Interviewer: The target is ribulokinase from Lentilactobacillus, possibly a single domain of it. What are the two sequences, and where do the verdicts on binding come from?

Designer: Nothing here is measured: the structures are computed, and each shift in binding is read from how a structure prediction model rates that variant's interface.

Target: MDESRVRDEIVSGNISLGIELGSTQIKEVLVTSDFQTIASGDYLWENELDNGIWTYPIEKIWDGIQTSYATLALEVHDKYGVDLKKIGSIGECHDARLHGL

Starting binder: NFFFEFDVDSDEVTEEDIERGRALVREVRRRARENVEDPEERRRILRMVDEAERIVEEGEAPLFIPAIALLILIADLV

Here is the predicted structure of the unmutated complex.
Amino acid sequence: MDESRVRDEIVSGNISLGIELGSTQIKEVLVTSDFQTIASGDYLWENELDNGIWTYPIEKIWDGIQTSYATLALEVHDKYGVDLKKIGSIGECHDARLHGL
Amino acid sequence: NFFFEFDVDSDEVTEEDIERGRALVREVRRRARENVEDPEERRRILRMVDEAERIVEEGEAPLFIPAIALLILIADLV
Repeated sequence: MDESRVRDEIVSGNISLGIELGSTQIKEVLVTSDFQTIASGDYLWENELDNGIWTYPIEKIWDGIQTSYATLALEVHDKYGVDLKKIGSIGECHDARLHGL
Repeated sequence: NFFFEFDVDSDEVTEEDIERGRALVREVRRRARENVEDPEERRRILRMVDEAERIVEEGEAPLFIPAIALLILIADLV
């Protein structure tokens, strides 16, 4: 998909936000209707998670989601010249197949 | 991969959007109470749900999408 069509999908909100929670990071990706990853953000834990997400301070998990989303939004602005305002779906993803389409 | 249809415009969070978020809060809280056996783990999860609920109820525009994302993440883990 070329840059102009990607911009149109962003403006119309025909995009999906994917979230992946790993042992050392949160990652978010923005995906087009044909499953191309067009922007991403991440948040790396300063320390290794102890017993996974449920033992980490909630403030850090929340900060991670916000930081990852903000990074993704900045990439959208920088690469496509539009601001991320609308999304059509939100889900959990965590494989290279989605990323590597 | 699990994607939920949740179309939202962060510049115009509507009462319908808030009600959809509220419904998601209720479902996630229900799952946590029913499926998480360990009391300490359950309490931590419910605290995350409570934080997301606060943002959803306030319709706090810059945080609304991240709050829904948190709820969906929790829903898939419990």

Interviewer: The first edit is N1Y, at the very start of the binder's opening loop. After N1Y, how well does this binder bind?

Designer: Probably less well than before, so the starting design stays the current lead. Asn1 rests against the target's Cys93, and its side chain hydrogen-bonds to the backbone of His94. Tyr1 keeps the Cys93 contact but loses that hydrogen bond. The binder's Phe3 also lets go of Cys93, and Asp7 loses a backbone hydrogen bond with Gly88. A likely reason is that the larger aromatic ring doesn't replace the small polar group's bond.

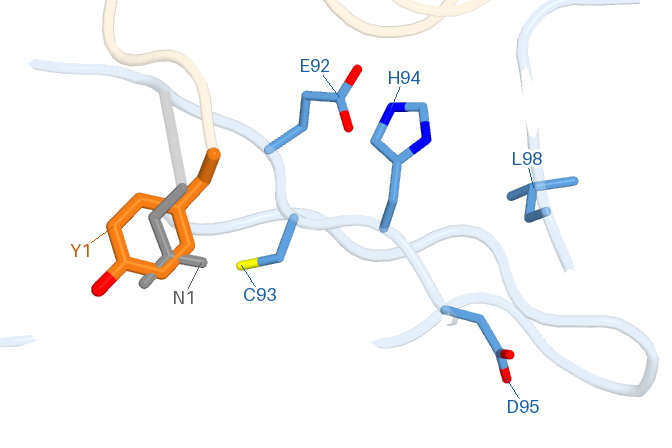
N1Y in close-up, old side chain gray, new one orange and the target's residues blue, including Cys93 and His94. In every panel, a dashed line is a polar contact in that particular model; the text goes by what most predictions agree on, which may be fewer bonds.

Interviewer: Next is I72V, on the binder's third helix. How does it look for binding?

Designer: Unremarkable, with predicted binding about unchanged, so it isn't carried forward. Ile72 lies against the target's Ile90 and Gly91, and Val72 touches the same two residues. Valine is also greasy and only one carbon smaller, which probably explains why so little changes. Elsewhere, the binder's Arg44 gains a hydrogen bond to the backbone of Tyr56, while Asp7 loses its bond with Gly88.

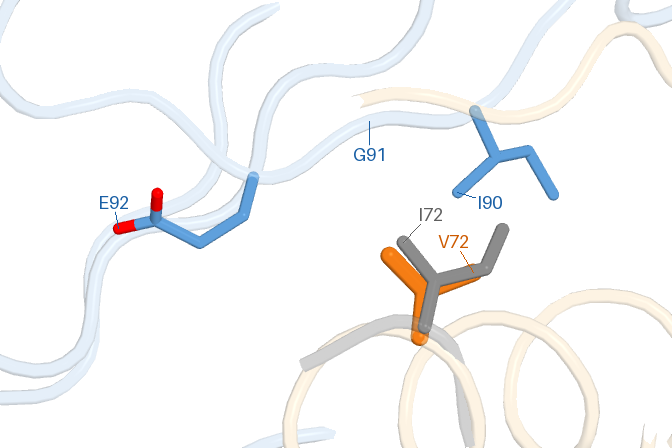
I72V in close-up, beside the target's Ile90, Gly91 and Glu92.

Interviewer: The third round is L70M, also on the third helix. Is it harmful or helpful?

Designer: Harmful, apparently, by a plain margin in the prediction, and the lead stands. Leu70 sits against Trp62 and Ile65 of the target, and Met70 still reaches both. The binder's Leu73 even picks up contacts with the target's Ile19 and Ile65. On the other side of the ledger, Phe3 loses Cys93 and Asp7 loses Gly88. Methionine is more flexible than leucine, which may cost something on a helix face, but the contacts alone don't settle it.

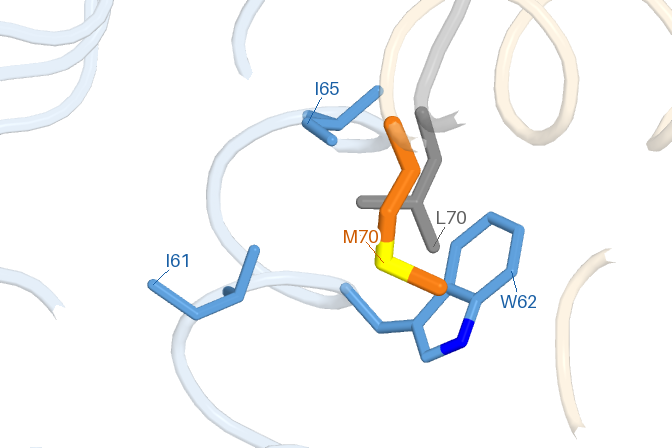
L70M in close-up, with the target's Ile61, Trp62 and Ile65.

Interviewer: Back in the opening loop, the edit is F3L. Does it weaken or strengthen the binder's grip on the target?

Designer: It weakens it, the model suggests, so Phe3 stays. That phenylalanine touches a whole group of target residues: Ser16, Gly18, Ile90, Gly91, Cys93 and Leu98. Leu3 manages only light contact with Ser89, Ile90 and Gly91. Leucine is greasy too, but it is smaller and has no ring, so it probably can't cover the same patch.

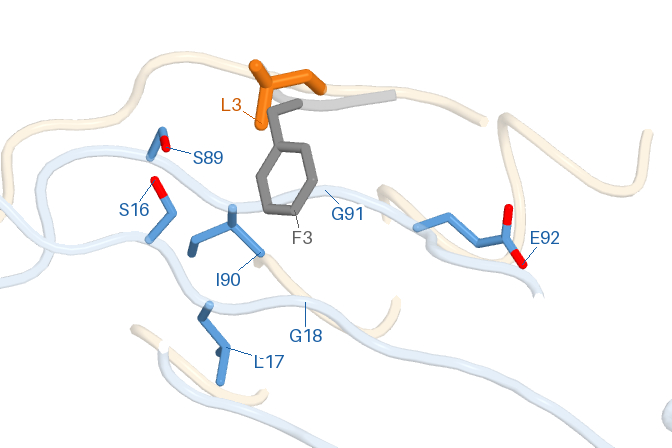
F3L in close-up, among target residues that include Ser16, Gly18, Ile90 and Gly91.

Interviewer: I65L swaps one greasy side chain for another of the same size, near the start of the third helix. How well does the binder bind after it?

Designer: Probably much less well than before, and the lead is unchanged. Ile65 sits against the target's Tyr69 and Ile87. With Leu65, the model no longer settles on a dependable placement for the binder, so there are no new contacts worth reading. Isoleucine and leucine differ only in where they branch, so shape is the likely culprit, though that is an inference from a single swap.

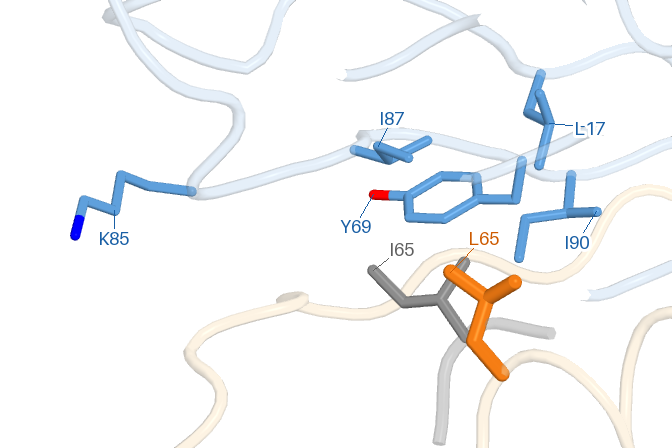
I65L in close-up, near the target's Tyr69, Lys85, Ile87 and Ile90.

Interviewer: L73F brings an aromatic ring to the third helix. How does that look for binding?

Designer: Unremarkable: predicted binding stays about level, and the edit is left out. Leu73 touches the target's Leu21, while the larger Phe73 touches Leu21, Ile61 and Ile65. The second helix pays for it, as the binder's Glu41 and Ile45 both come off Trp54. Arg44 trades its hydrogen bond to the Trp54 backbone for a salt bridge with Glu59. The gains and losses plausibly cancel.

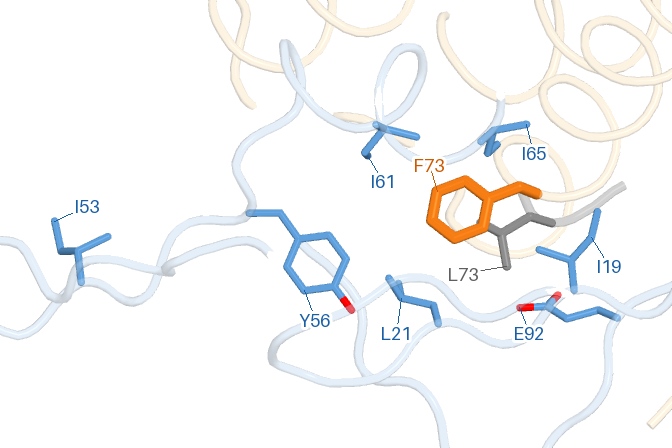
L73F in close-up, with the target's Leu21, Ile61 and Ile65 among the residues shown.

Interviewer: The seventh round makes two edits together: V8L in the opening loop and D76H near the end of the third helix. Are they harmful or helpful?

Designer: Harmful as a pair, apparently, so neither is kept. Val8 touches the target's Ile87 and pairs with it through the backbone. Leu8 keeps the pairing but loses the side-chain contact. Asp76 sits close to Glu92, where two negative charges should repel. His76 hydrogen-bonds to Glu92 instead, which sounds like an improvement, yet the pair still comes out behind. Nothing here separates the two edits, so neither can be blamed alone.

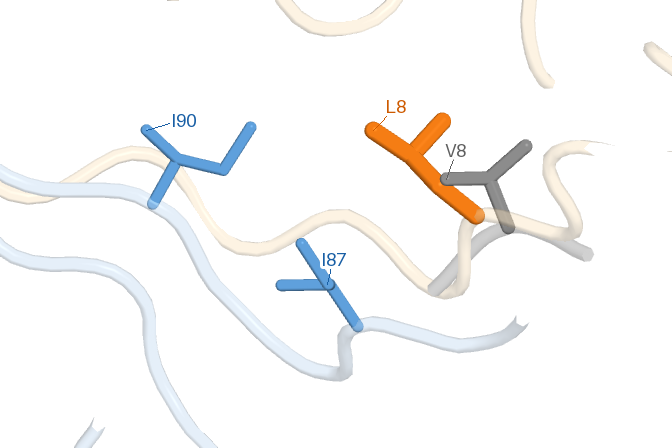
V8L in close-up, beside the target's Ile87 and Ile90.

Interviewer: L77R puts a positive charge at the end of the third helix. Does it weaken or strengthen the grip?

Designer: Neither, by the prediction: the grip is essentially unchanged, and Leu77 stays. Leu77 touches the target's Leu21, Ile53 and Trp54. Arg77 still touches all three and adds a salt bridge with Glu92. Meanwhile the opening loop loosens, with Phe3 leaving Cys93, Asp7 losing its bond with Gly88 and Asp9 leaving Lys86. Those losses may offset the new charge pairing.

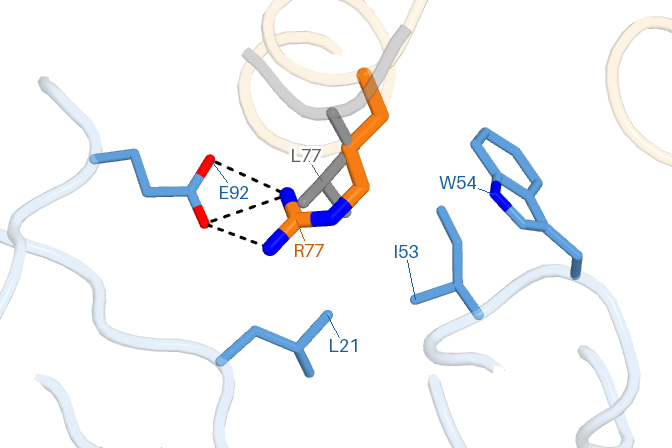
L77R in close-up, with the target's Leu21, Ile53, Trp54 and Glu92.

Interviewer: Two loop edits come together now, F3Y and D9N. How well does the binder bind with both?

Designer: Probably about as well as before, so the starting design remains the lead. Tyr3 keeps Ile90 and Gly91 but gives up Phe3's other target contacts. Asn9 still touches Lys86, as Asp9 does, though without the negative charge. Tyrosine keeps the aromatic ring that leucine lacks, which may be why this round holds level where F3L slips. With D9N alongside, that stays a guess.

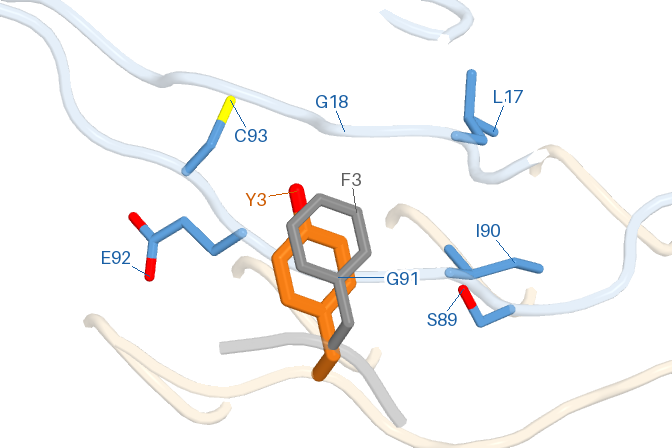
F3Y in close-up, near the target's Ile90, Gly91 and Cys93.

Interviewer: Another pair: F6M in the opening loop and L77S at the end of the third helix. How do they look for binding?

Designer: Promising: predicted binding improves, and the current lead now carries both edits. Phe6 contributes only a backbone pairing with the target's Gly88. Met6 keeps that pairing and lays its side chain on Lys86. Ser77 gives up Leu77's three greasy contacts, leaving a backbone hydrogen bond to Trp54. Around them, Phe4 now touches Ile90, and Met48 reaches Trp62. Methionine's long, flexible chain probably suits the lysine, but the gain belongs to the pair.

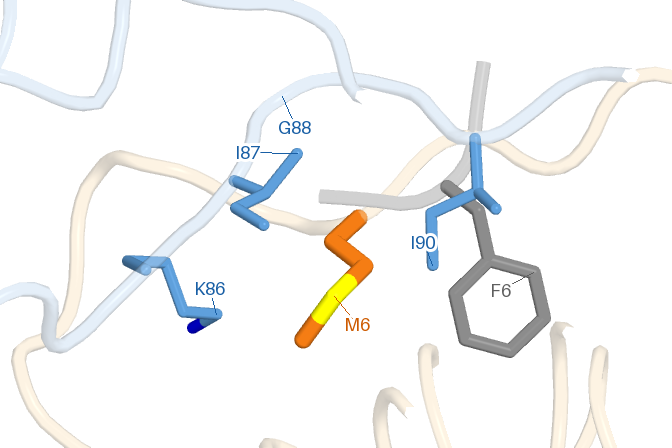
F6M in close-up, with the target's Lys86, Ile87, Gly88 and Ile90.

Interviewer: On that new lead, P66L replaces a proline on the third helix. Harmful or helpful?

Designer: Harmful, apparently, so Pro66 stays. It touches Trp62 and Tyr69 of the target. Leu66 touches those two plus Ile65 and Gln66, so the site itself looks richer. The losses are elsewhere: Phe4 comes off Ile90, Val8 off Gly13 and Glu41 off Trp54. Perhaps the bulkier leucine shifts the binder slightly. Either way, more contacts at one position don't guarantee a better interface.

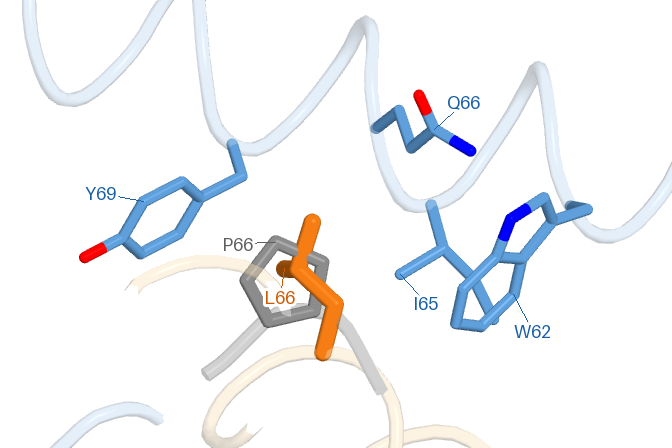
P66L in close-up, against the target's Trp62, Ile65, Gln66 and Tyr69.

Interviewer: E41D keeps the negative charge on the second helix but shortens the side chain. Does it weaken or strengthen the grip?

Designer: It strengthens it, according to the model, and Asp41 joins the lead. The contacts don't say why. Glu41 rests on the target's Trp54, and so does Asp41, with nothing else listed as changing. The only certain difference is that aspartate is one carbon shorter, which may fit more neatly beside the large ring.

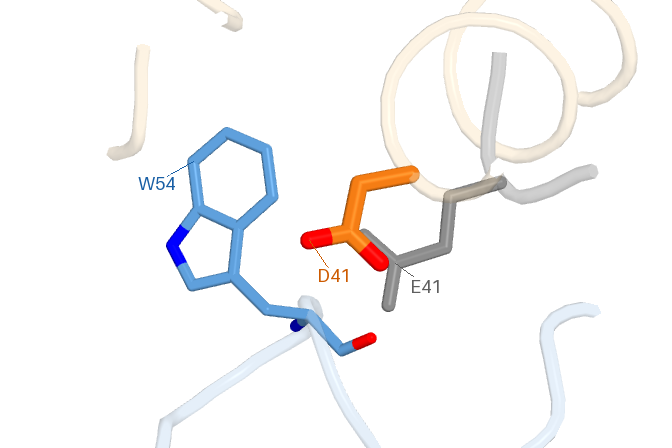
E41D in close-up, beside the target's Trp54.

Interviewer: M6F returns the original phenylalanine to position 6, with the lead's other edits left in place. How well does it bind?

Designer: Probably far less well than before, so Met6 stays. Phe6 keeps the backbone pairing with Gly88 but swaps the Lys86 contact for one with Ile90. In turn, Phe4 loses Ile90, Asp7 loses a backbone hydrogen bond to Lys86 and Val8 loses Gly13. Several other backbone bonds appear, but they don't rescue it. The rigid ring probably competes for space that Phe4 uses. This round tests position 6 alone, and it favors methionine in this setting.

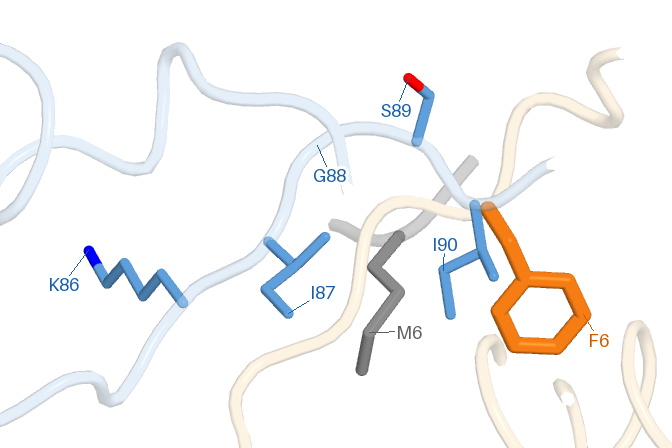
M6F in close-up, with the target's Lys86, Gly88 and Ile90 among the residues shown.

Interviewer: Two methionines arrive at once: I45M on the second helix and P62M at the start of the third. How do they look for binding?

Designer: Poor; predicted binding deteriorates sharply, and both are dropped. Met45 touches Trp54 just as Ile45 does. Pro62 only grazes Tyr69, and Met62 has no steady contact with the target at all. The opening loop rearranges too, with Phe4 losing Ile90 and Val8 losing Gly13. The local contacts look too similar to explain so large a drop, and the pair can't be untangled.

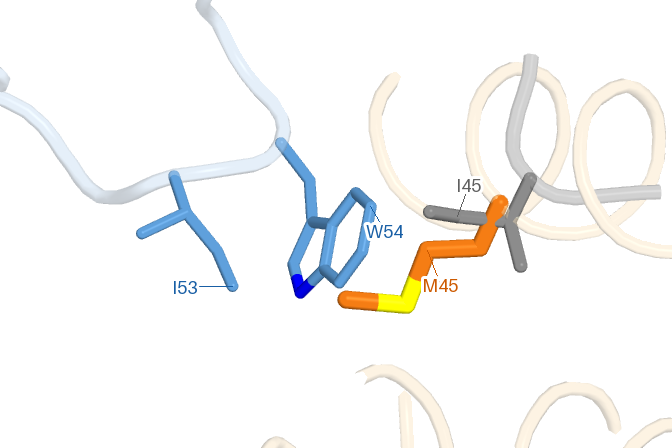
I45M in close-up, near the target's Ile53 and Trp54.

Interviewer: I55A trims a side chain on the second helix down to almost nothing. Harmful or helpful?

Designer: Harmful, apparently, and by a wide margin, so Ile55 stays. It sits against the target's Trp62, while Ala55 has no steady contact with the target. Val36 also comes off Trp54, Val8 off Gly13 and Asp76 off Glu92. Alanine is probably just too small to fill the space beside that tryptophan.

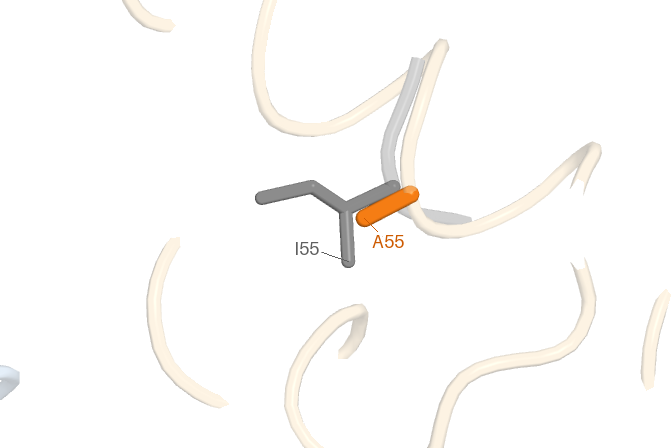
I55A in close-up, the old binder laid onto the new pose, with no target residue near enough to be drawn.

Interviewer: A61F goes the other way, putting a large ring in the loop before the third helix. Does it weaken or strengthen the grip?

Designer: It strengthens it, the prediction says, and Phe61 becomes part of the lead. Ala61 only grazes the target's Lys85. Phe61 lies against both Lys85 and Lys86. The ring offers far more surface, and aromatic rings can sit well against the long chains and positive charge of lysines, which is the likely reason.

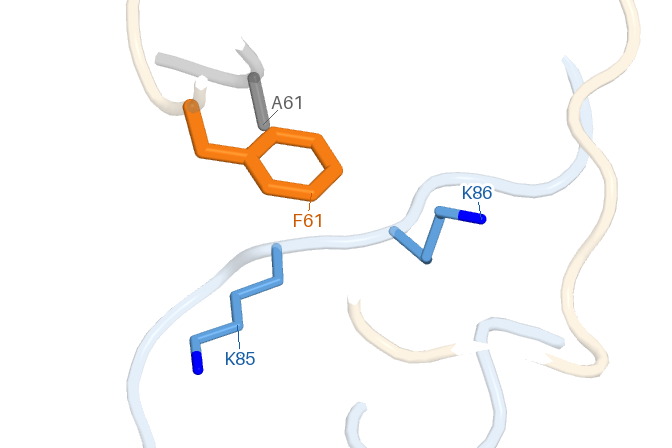
A61F in close-up, with the target's Lys85 and Lys86.

Interviewer: I72V comes round again, this time on the updated lead. How well does the binder bind with it now?

Designer: Probably much less well than before, so Ile72 stays. Here Ile72 touches Ile90, and Val72 touches Gly91 instead. Phe4 also loses Ile90, and Met6 loses both Lys86 and Ile87. Arg44 gains hydrogen bonds to the backbones of Ile53 and Trp54, but they don't make up the difference. The same edit looks neutral on the starting design, so its cost depends on what surrounds it. Perhaps the smaller valine no longer supports the Ile90 contacts this lead relies on.

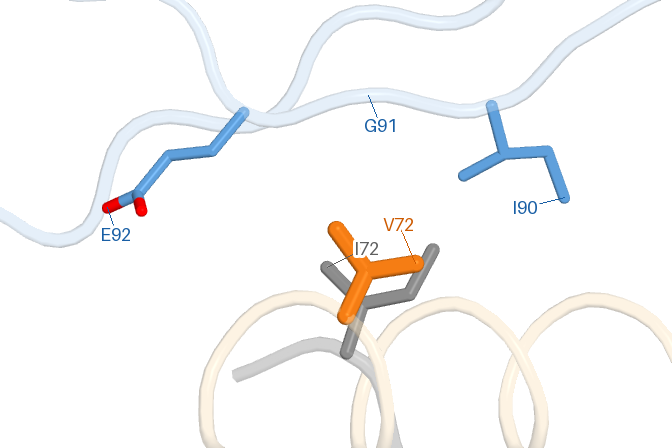
I72V on the updated lead in close-up, with the target's Ile90, Gly91 and Glu92.

Interviewer: F4N swaps a greasy ring in the opening loop for a small polar side chain. How does it look for binding?

Designer: Poor; predicted binding falls steeply, and Phe4 stays. It touches the target's Ile90 and pairs with it through the backbone. Asn4 has no steady contact with the target, and Met6 loses its contacts with Lys86 and Ile87 along with its pairing to Gly88. A polar side chain is probably a poor partner for isoleucine.

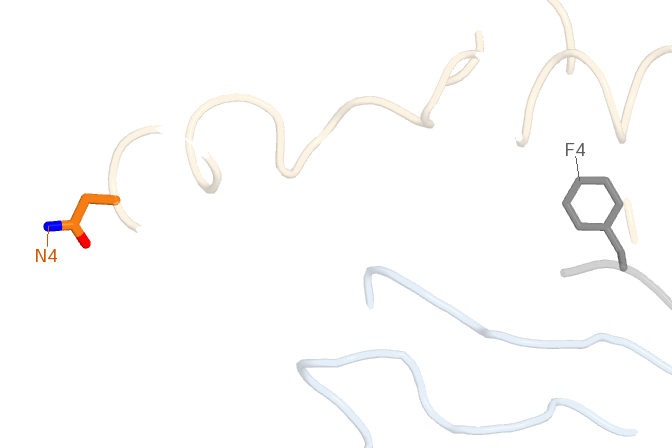
F4N in close-up, the old binder laid onto the new pose, with no target residue near enough to be drawn.

Interviewer: Which design comes out best overall, then?

Designer: The one carrying F6M, L77S, E41D and A61F. Its predicted binding is far better than the starting design's, and the model is confident in the interface.

Final binder: NFFFEMDVDSDEVTEEDIERGRALVREVRRRARENVEDPEDRRRILRMVDEAERIVEEGEFPLFIPAIALLILIADSV

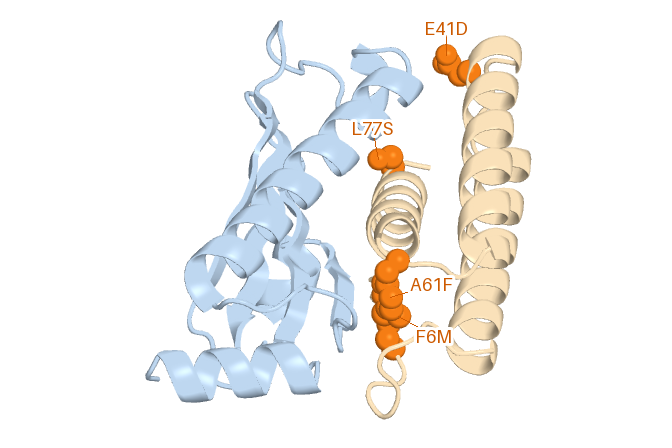
The whole final complex, target pale blue and binder pale orange, with the side chains that differ from the start as orange spheres.

Interviewer: What does this target want from a binder?

Designer: The predictions favor three connected regions. The first is the opening loop, which runs along the target's strand around Gly88 to Ile90. Position 4 wants a greasy aromatic for Ile90, not a small polar group. Position 6 wants a flexible methionine over Lys86, at least in the improved design. Position 3 favors phenylalanine over leucine, and tyrosine may be tolerated.

The second is the greasy face that meets Trp54, Trp62, Tyr69 and Ile90. Isoleucine suits position 65, where leucine fares far worse, and position 55, where alanine is too small. Leucine beats methionine at 70, and proline beats leucine at 66. Position 72 is safest as isoleucine, since valine is neutral in one setting and costly in another. At 41, a short acid beside Trp54 is favored, for reasons the contacts don't show.

The third is the lysine pair, Lys85 and Lys86, where a large aromatic at position 61 is expected to help.

The end of the third helix is more forgiving. Position 77 accepts arginine without loss, and serine is part of a winning pair. Easing the like charges between Asp76 and Glu92 remains unproven, because the histidine there is only tried alongside V8L.

What to avoid is shrinking a buried greasy contact, putting polarity against Ile90, or assuming that similar side chains are interchangeable. It also pays to retest an edit when its surroundings change, and to judge it by the whole interface rather than by the contacts it adds locally.